# Side-chain replacements in a minibinder against a putative Bacillaceae protease/amidase

The target was a putative intracellular protease/amidase from Bacillaceae, and the sequence used may represent one domain of it. The site comprised several helical segments and adjoining loops, with many glutamates among basic, polar and nonpolar residues.

Target sequence: MTKILMIATNVDQLDSDHQTGLWLSDFVEPATEFKEAGFEVIAASLKGGRIPIDPHSYSNELPRVWDGVMEPIHNTPMLSEIDPSEFEGVFLCGGHGAMMDFPNNETIEHVLRHFLTEKKIIASVGHGSAGLIGVTDHNGEAIVRGRTMTGFTDKEEKETGIESLLPFKVEEQLQAEGAGFEAAPPDKDHVEVDQHFITGQNPRSSLSTAQAVIKKIRKPQPQ

Starting design, an 85-residue minibinder: GKTVPWEEFERVFQRYARRFPELQEKYDITRREYYSGDPNDTLSRADLSYIIKRLEYIQREARGDEDLQEAIQELIDEIIRLRDR

Structure prediction before any mutation:
């Protein structure tokens, strides 16, 4: 059975006045699509435990299909305890919390190097691409260098009104590390596929990003 | 919140799926995630909004098939009317 590792933030506040966390649809929409495709989803986080959910990312009424995929984020294993070899892909979930704990992280780097070396899927949506920042291959080269990708854009971040609370902007930093960043207009469904790198721009793109992952795994590879 | 009977949604969906069998292939509305198996089941506004999002994806995948894209747009518009009534 195909297994997908989904990584979510542990950070629940940007400062004393600003709650944050996982952007809920960046997890539940891909997880729903993976489950419907017959894939198993394992959620993990750097510290383990319950995943904080950004209060702006949900309402009192949610689609019923999301109920079927919530269990994994109630109590996650620590990422350092995960064996990456069990998985066909890794999916970095968004939310502003990820801007704080994903970048320049040695555990994420170790995991991503496995997927890079084995030519397995490395996927992200929105702020989840912060997990690609500061990651190098075994030759010391940024893994994003020369790759076409997307993530939460500078325009979208400006529209949130909280960019001053963030250590950086994803688009700007990915470009600085050598990525060919592609930006669609704010709040448009946009996914980039560059071989095993599959990136979605924003929460509207989360379903399409997961579908691109599924297609990549299922597509027969003629010799 | 307000809900829509499953049977009413299914009737709308099947009108288009009978004309375009590939729509049924791409979106199996009978899966348990979407349908409890109870003929008295209902769908919330949030349920219908997610269904619309999936149909929008399928519509983009149908690029180059104008008849199918138009049919999916008509289906989306009818589902919006059910959701927003």
């Amino acid at each position: 059975m195909t297994k997908i590792l989904m990584i979510a933030t542990n950070v629940d506040q940007l400062d004393s006045d600003h709650q944050t966390g996982l952007w809920l649809s960046d997890f539940v929409e891909p997880a729903t699509e993976f489950k419907e495709a017959g894939f198993e989803v394992i959620a993990a986080s750097l510290k383990g435990g319950r995943i904080p959910i950004d209060p702006h990312s949900y309402s009192n009424e949610l689609p019923r299909v999301w109920d079927g995929v919530m269990e994994p984020i109630h109590n996650t294993p620590m990422l350092s305890e995960i064996d990456p070899s069990e998985f066909e892909g890794v999916f970095l979930c968004g939310g502003h919390g990820a801007m704080m704990d994903f970048p320049n992280n040695e555990t994420i780097e170790h995991v991503l190097r496995h997927f890079l070396t084995e030519k397995k899927i490395i996927a992200s949506v929105g702020h989840g691409s912060a997990g690609l920042i500061g990651v190098t291959d075994h030759n010391g080269e940024a893994i994003v260098r020369g790759r076409t990708m997307t993530g939460f854009t500078d325009k979208e971040e400006k529209e949130t009104g909280i960019e001053s609370l963030l250590p950086f902007k994803v688009e700007e930093q990915l470009q600085a590390e050598g990525a060919g960043f592609e930006a669609a207009p704010p709040d448009k469904d946009h996914v980039e596929v560059d071989q095993h790198f599959i990136t979605g721009q924003n929460p509207r793109s989360s379903l399409s990003t997961a579908q691109a992952v599924i297609k990549k795994i299922r597509k027969p590879q003629p010799q | 919140g307000k809900t829509v009977p499953w049977e009413e949604f299914e009737r709308v969906f099947q009108r288009y799926a009978r004309r375009f069998p590939e729509l049924q292939e791409k979106y199996d509305i009978t899966r348990r995630e979407y349908y409890s198996g109870d003929p008295n089941d209902t769908l919330s506004r949030a349920d219908l909004s997610y269904i619309i999002k999936r149909l929008e994806y399928i519509q983009r995948e149908a690029r180059g098939d104008e008849d199918l894209q138009e049919a999916i747009q008509e289906l989306i518009d009818e589902i919006i009317r059910l959701r927003d009534r």

All structures and effects on binding were computed, not measured, with each outcome reflecting how a predicted interface was rated. Each candidate was made from the incumbent, the best design up to that point, and compared with it.

## Helix 3 and the target segment around Arg64

Candidate 1 carried A46M, early in binder helix 3, and gave a predicted gain, becoming the incumbent. Methionine lay against target Glu61, Leu62 and Pro63, as alanine had. Elsewhere, binder Ile29 came to touch target Glu36, while the losses included the salt bridge from binder Asp41 to target Arg64. The longer side chain may have covered the loop more fully, but the contacts did not clearly explain the gain.

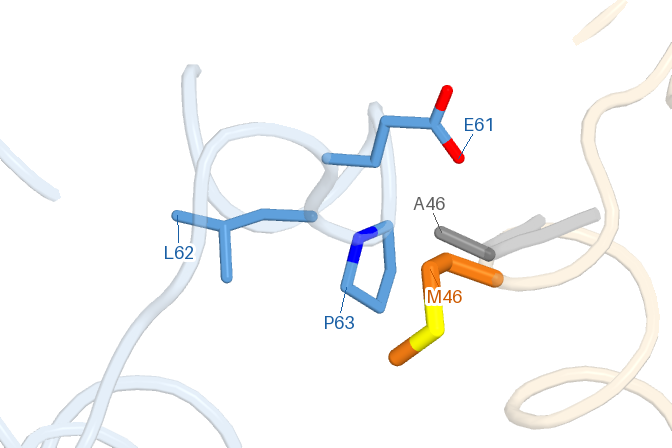
A46M is shown with the old side chain in gray, the new one in orange, and target Glu61, Leu62 and Pro63 in blue. In every panel, a dashed line is a polar contact in that particular model; the text counts only contacts that most of the models share.

Candidate 2 combined M46R, D47T, K53R and E61I, all in helix 3, and scored far below the incumbent. Binder Asp47, Lys53 and Glu61 had formed salt bridges with target Arg64, Glu29 and Lys215, respectively. The candidate could not be placed reliably on the target, so its contacts were unknown. Removing acidic partners at both ends of the helix plausibly contributed.

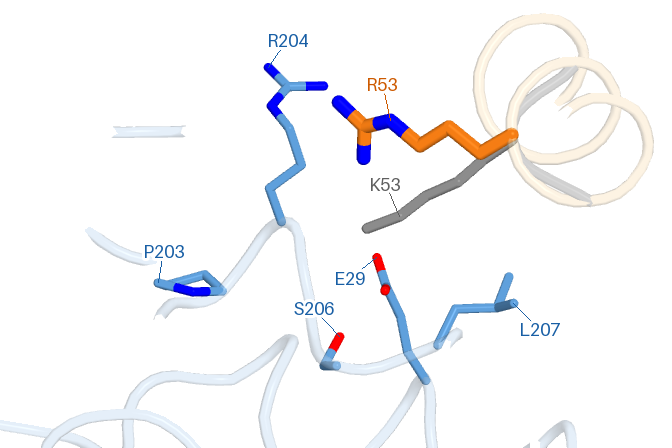
K53R is overlaid on the earlier design's pose, near target Glu29, Arg204 and Leu207.

Candidate 3, with Y34M, T42I, D47K and R60K, produced a large predicted loss. In the incumbent, binder Tyr34 in helix 2, Thr42 in the following loop and Asp47 converged on target Arg64, while binder Arg60 engaged target Asp189 and Ser208. No dependable binding mode emerged for the candidate. Lysine at position 47 would face a like charge in Arg64, a likely liability, although this replacement was not tested alone.

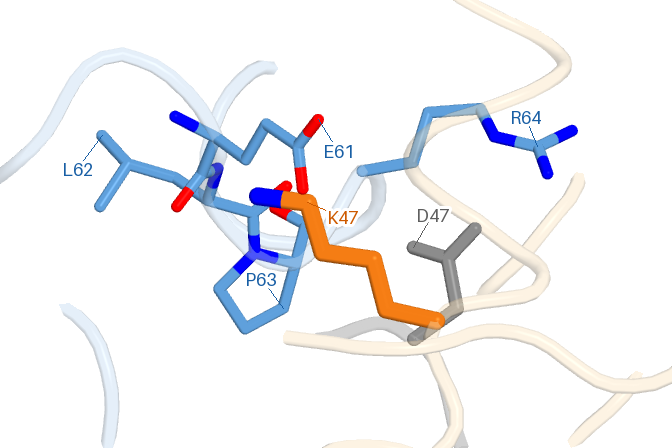
D47K is overlaid on the earlier design's pose, beside target Glu61 to Arg64.

Candidate 4 introduced Y34D, M46Q, Y50F and K53R and greatly underperformed in silico. Binder Tyr50, midway along helix 3, had rested against target Glu29, Pro63, Val65 and Leu207 and hydrogen-bonded to target Glu33. Phenylalanine lacks the hydroxyl for that bond, and aspartate at binder position 34 cannot cover target Val65 as a ring does. With the candidate's placement uncertain, the loss could not be assigned to one replacement.

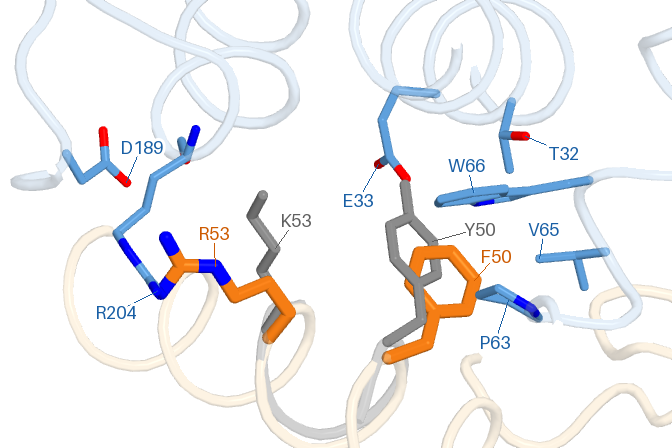
Y50F and K53R are overlaid on the earlier design's pose, with target Glu33, Pro63, Val65 and Arg204.

## The center of the site, around target Glu29 and Leu207

Candidate 5 paired R32K with K53R and scored below the incumbent. Binder Arg32 in helix 2 had grazed target Glu36, whereas lysine there made no persistent contact. Binder Arg53 kept the salt bridge to target Glu29 and the hydrogen bond to the Arg204 backbone, but leaned on Arg204 instead of Glu29 and Leu207. The broad guanidinium group may have suited this spot less well than lysine's slimmer tip, though R32K could also have contributed.

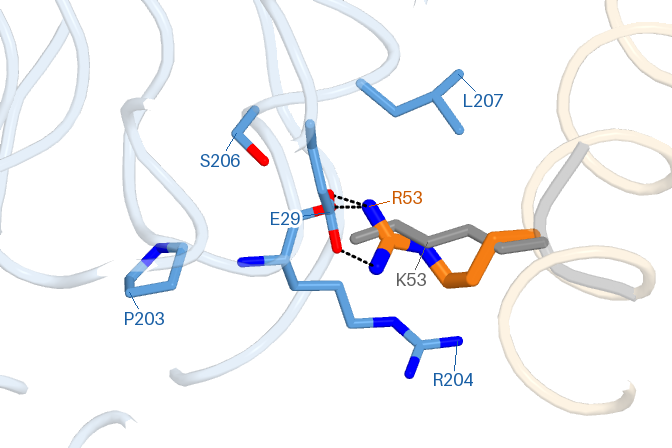
K53R is shown with target Glu29, Pro203, Arg204 and Leu207.

Candidate 6 contained E33K, Y50K, R54Y and R60K, a set predicted to be very harmful. Binder Glu33 had sat near the like-charged target Glu36, and binder Arg54 had paired with target Glu33. The modelled complex was too uncertain to supply new contacts. Any relief of repulsion was presumably outweighed by other changes, such as exchanging the broad Tyr50 ring for a flexible, charged chain.

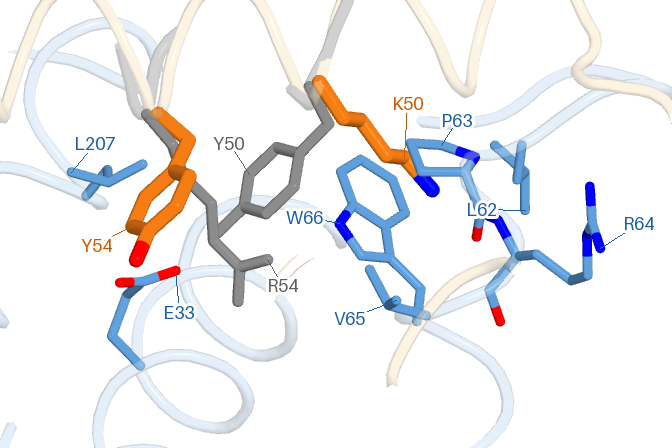
Y50K and R54Y are overlaid on the earlier design's pose, near target Glu33, Pro63, Val65 and Leu207.

Candidate 7 carried Y34I, M46A, R54T and Y57F and scored far below the incumbent. Its position on the target was unresolved. Threonine could not reproduce the salt bridge of binder Arg54, and isoleucine removed the ring that had covered target Arg64 and Val65. Binder Tyr57, previously against target Leu207, Ser208 and Gln211, lost only its hydroxyl. The β-branched threonine and isoleucine might also have fitted their helices poorly.

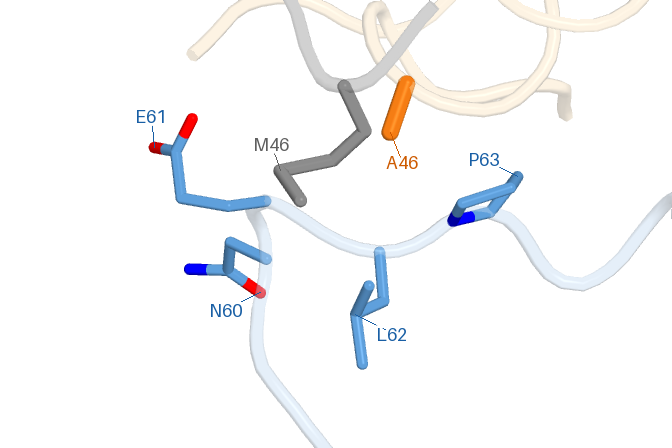
M46A is shown with target Asn60, Glu61, Leu62 and Pro63.

## Helix 2 and target Glu33 and Glu36

Candidate 8 combined F13A, I29R, S44T and M46A and outperformed the incumbent in silico, so all four replacements were carried forward. Where binder Ile29 in helix 2 had only touched target Glu36, arginine added salt bridges to both Glu33 and Glu36 of the target. Binder Thr44, in the loop, reached target Glu61, and Ala46 retained methionine's partners. Position 13 in helix 1 made no steady contact with either residue in place. Binder Tyr57 also gained a hydrogen bond to target Lys215, while Tyr50 lost its bond to target Glu33. Charge pairing by Arg29 was the most evident explanation, but it was not isolated.

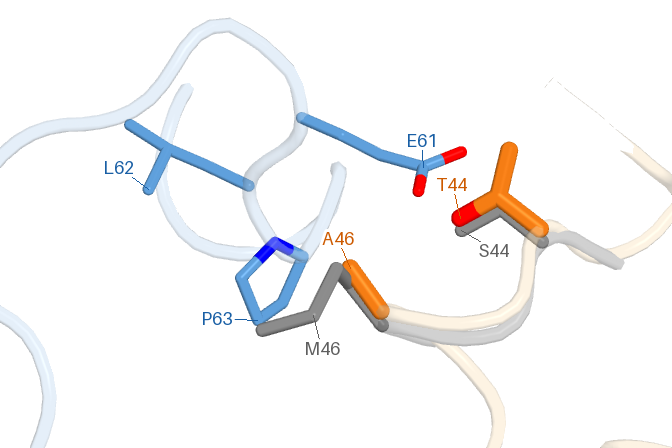
M46A and S44T are shown with target Glu61, Leu62 and Pro63.

Candidate 9, with R29Q and E33M, gave a predicted loss. Binder Gln29 still touched target Glu36 but formed no salt bridges. Binder Met33 preserved the contact with target Val65 and removed the like charge near Glu36. The Tyr50 hydrogen bond to target Glu33 returned, and the Tyr57 bond to target Lys215 disappeared. Losing arginine's attraction may have cost more than removing the repulsion returned.

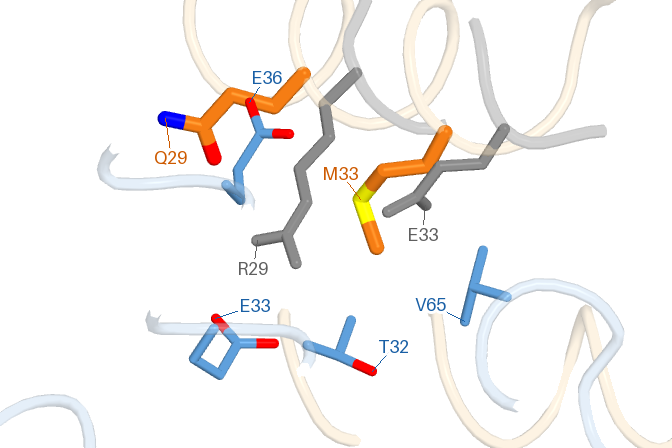
E33M and R29Q are shown with target Thr32, Glu33, Glu36 and Val65.

## Helix 4 and the contact face of helices 2 and 3

Candidate 10 carried I80K alone, which was predicted to be roughly neutral, and the incumbent was retained. Neither isoleucine nor lysine at this helix 4 position made lasting contact with the target, consistent with a site that had little influence on the interface.

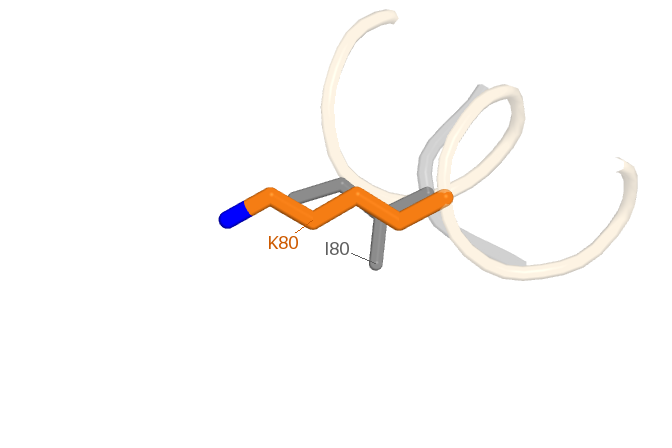
I80K is shown, with no target residue close enough to be drawn.

Candidate 11 introduced R45K, A46V, D47E and Y50K into helix 3, with a large predicted loss. Binder Arg45 had only brushed target Glu61, but Ala46 had lain along the target loop, Asp47 had held both the backbone and side chain of target Arg64, and Tyr50 had extended its contacts to target Trp66. No reliable arrangement was found. Loss of the ring was a plausible cause, and the longer glutamate may have disturbed the geometry at Arg64 despite conserving charge.

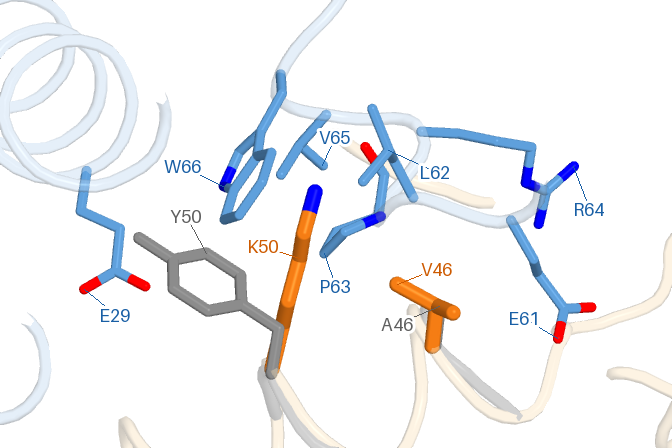
Y50K and A46V are overlaid on the earlier design's pose, with target Glu29 and Glu61 to Trp66.

Candidate 12, bearing D47V, Y50F, R54E and E61S, underperformed by a wide margin in silico and lacked a well-defined placement. Valine and serine could not sustain the former salt bridges to target Arg64 and Lys215, and R54E would set an acid opposite target Glu33. Poorer charge complementarity probably contributed, even with an aromatic ring kept at binder position 50.

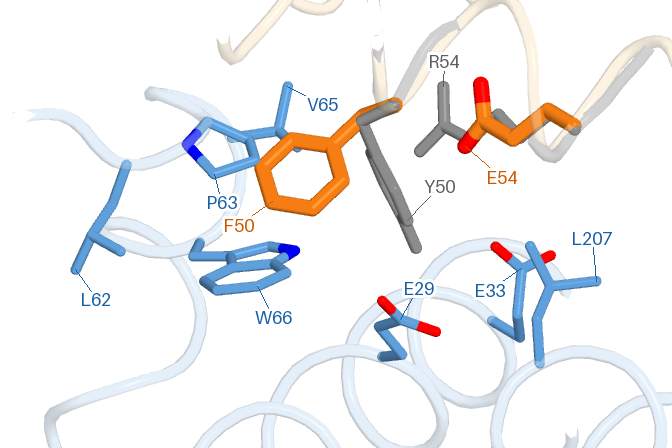
Y50F and R54E are overlaid on the earlier design's pose, near target Glu29, Glu33, Val65 and Leu207.

Candidate 13 paired R29I with E33N, a combination predicted to be harmful. Binder Asn33 replaced the like-charge approach to target Glu36 with a hydrogen bond, and binder Arg54 gained a salt bridge to that residue. However, the salt bridges from binder positions 29 and 32 were lost, as was the Tyr57 bond to target Lys215. Like candidate 9, this suggested that neutralizing binder position 33 did not compensate for removing Arg29.

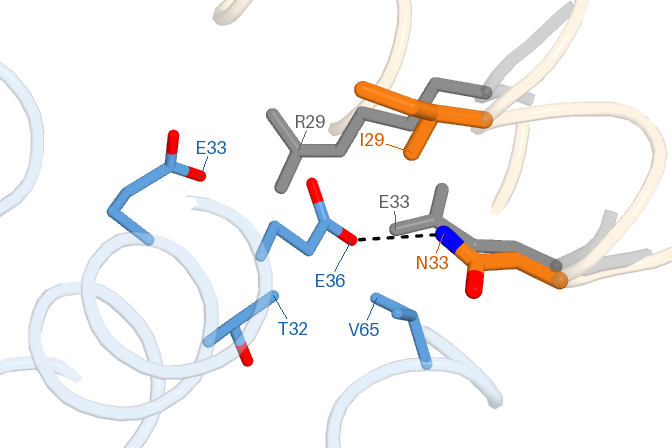
E33N and R29I are shown with target Thr32, Glu33, Glu36 and Val65.

## The helix 3 tyrosines and their surroundings

Candidate 14 carried K26N in helix 2 and I58V in helix 3 and scored above the incumbent, which it replaced. Neither position contacted the target steadily before or after. Binder Ala46 gained a backbone hydrogen bond to target Glu61, and binder Arg54 exchanged its salt bridge with target Glu33 for contact with Leu207. A small shift in how the helices sat was possible, but the contacts gave no direct explanation.

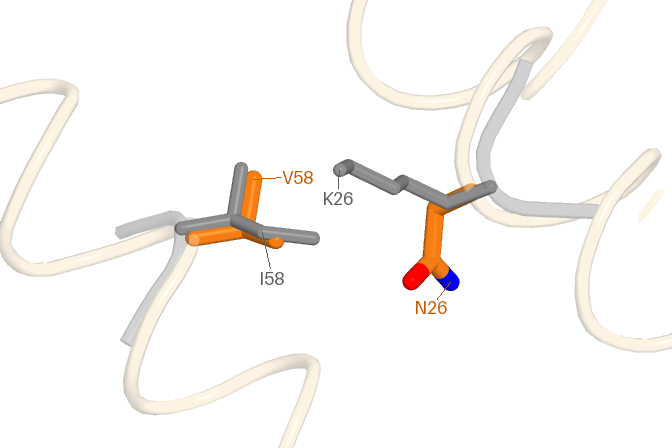
K26N and I58V are shown, with no target residue near enough to be drawn.

Candidate 15, with the single replacement Y57P, underperformed in silico. Proline still touched target Leu207 and Gln211 but lost tyrosine's contact with Ser208 and its hydrogen bond to Lys215. Binder Ala46, Tyr50 and Arg60 also lost interactions. Proline lacks the backbone amide hydrogen that a helix uses, so distortion of helix 3 may have compounded the loss of the ring.

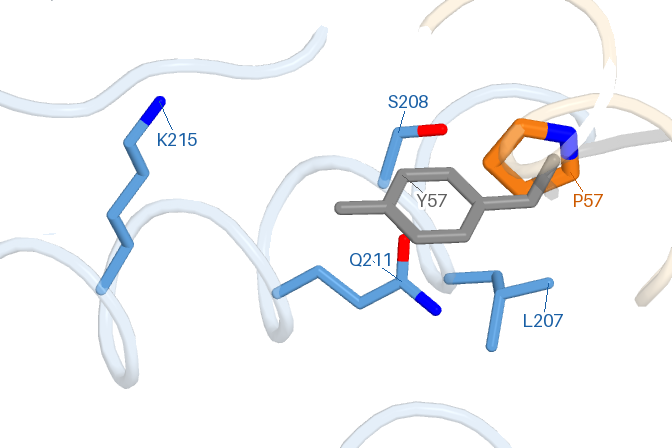
Y57P is shown with target Leu207, Ser208, Gln211 and Lys215.

Candidate 16 carried Y50D alone and scored far below the incumbent. Tyrosine had spanned target Glu29, Pro63, Val65, Trp66 and Leu207, whereas the aspartate variant could not be positioned with confidence. A short acidic side chain would be expected to leave this largely nonpolar patch uncovered and to repel the neighboring target glutamates.

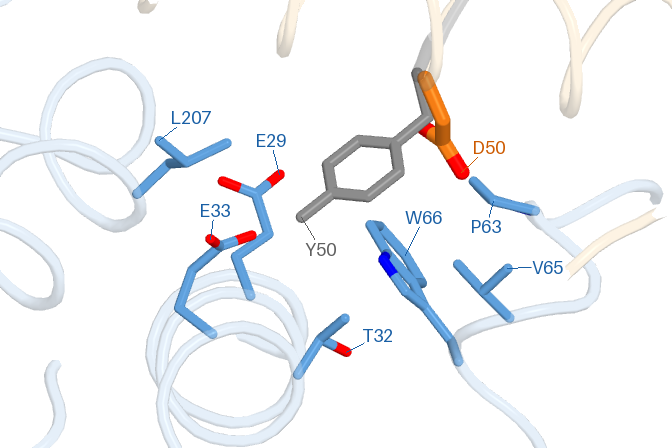
Y50D is overlaid on the earlier design's pose, among target Glu29, Glu33, Pro63, Val65, Trp66 and Leu207.

Candidate 17 combined R29V, Y50E, K53T and R54Y, and the predicted loss was large. No trustworthy complex was obtained. The replacements removed the basic groups that had paired with target Glu29, Glu33 and Glu36, changed the Arg54 side chain beside target Leu207, and put an acid in place of the central ring. The resulting face probably matched the acidic target helix poorly.

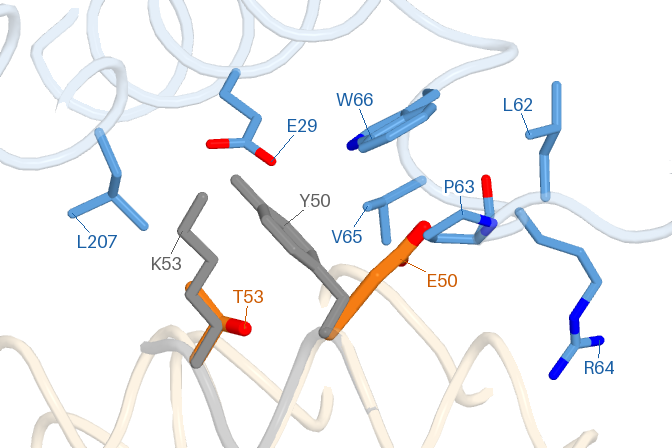
Y50E and K53T are overlaid on the earlier design's pose, near target Glu29, Pro63, Val65 and Leu207.

Candidate 18 paired R29Y with Y57S, which together were predicted to be very harmful. Binder Tyr29 only skimmed target Glu36, without arginine's salt bridges. Binder Ser57 scarcely reached target Leu207, Ser208 and Gln211 and made no bond to Lys215. Binder Tyr50 and Arg54 regained their polar contacts with target Glu33, but these apparently could not offset the losses in separate regions of the interface.

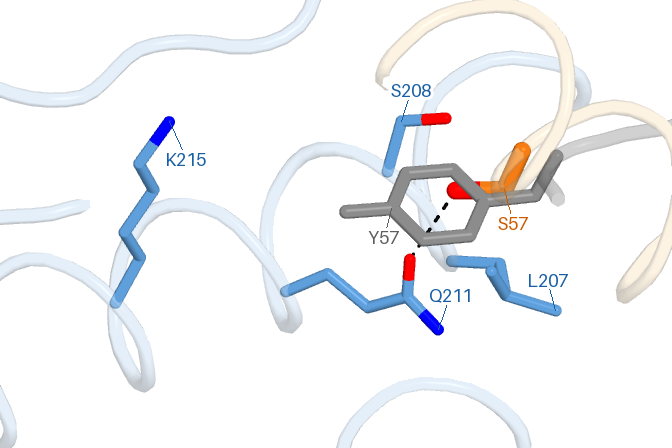
Y57S is shown with target Leu207, Ser208, Gln211 and Lys215.

## The whole interface

Candidate 14 was the best design overall. It scored far above the starting design and had a confidently predicted interface. It retained F13A, K26N, I29R, S44T and I58V, with position 46 returned to alanine.

Final sequence: GKTVPWEEFERVAQRYARRFPELQENYDRTRREYYSGDPNDTLTRADLSYIIKRLEYVQREARGDEDLQEAIQELIDEIIRLRDR

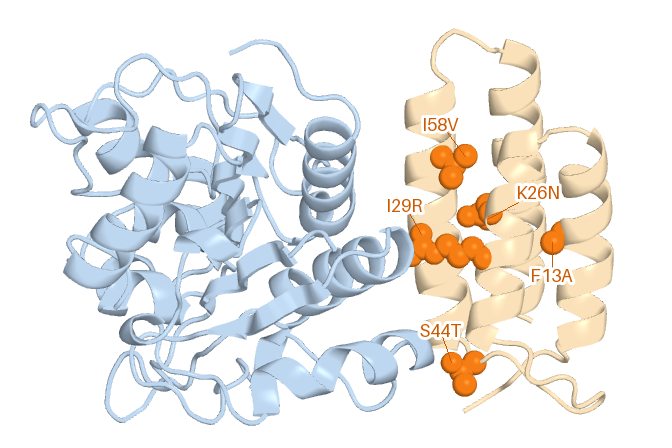
The final complex is shown with the target in pale blue, the binder in pale orange, and side chains that differ from the start as orange spheres.

The predictions favored a binder helix with tyrosines at positions 50 and 57, the first covering target Pro63, Val65, Trp66 and Leu207 and the second lying along Leu207, Ser208 and Gln211. Single replacements supported both positions, although only aspartate and proline, respectively, were tested alone. Against the target loop, alanine or methionine was accommodated at binder position 46, and the best design had Thr44 beside it and Tyr34 over target Arg64 and Val65.

Around these contacts, the predictions favored complementary charges, on evidence from combined replacements. Binder Arg29 paired with target Glu33 and Glu36, binder Lys53 with target Glu29, and binder Arg60 with target Asp189, while the binder acids Asp47 and Glu61 met target Arg64 and Lys215. The features to avoid, as judged in silico, were a charged residue at binder position 50, proline at 57, and combinations that removed Arg29, shortened Tyr57, replaced Asp47 or exchanged Lys53, even for arginine.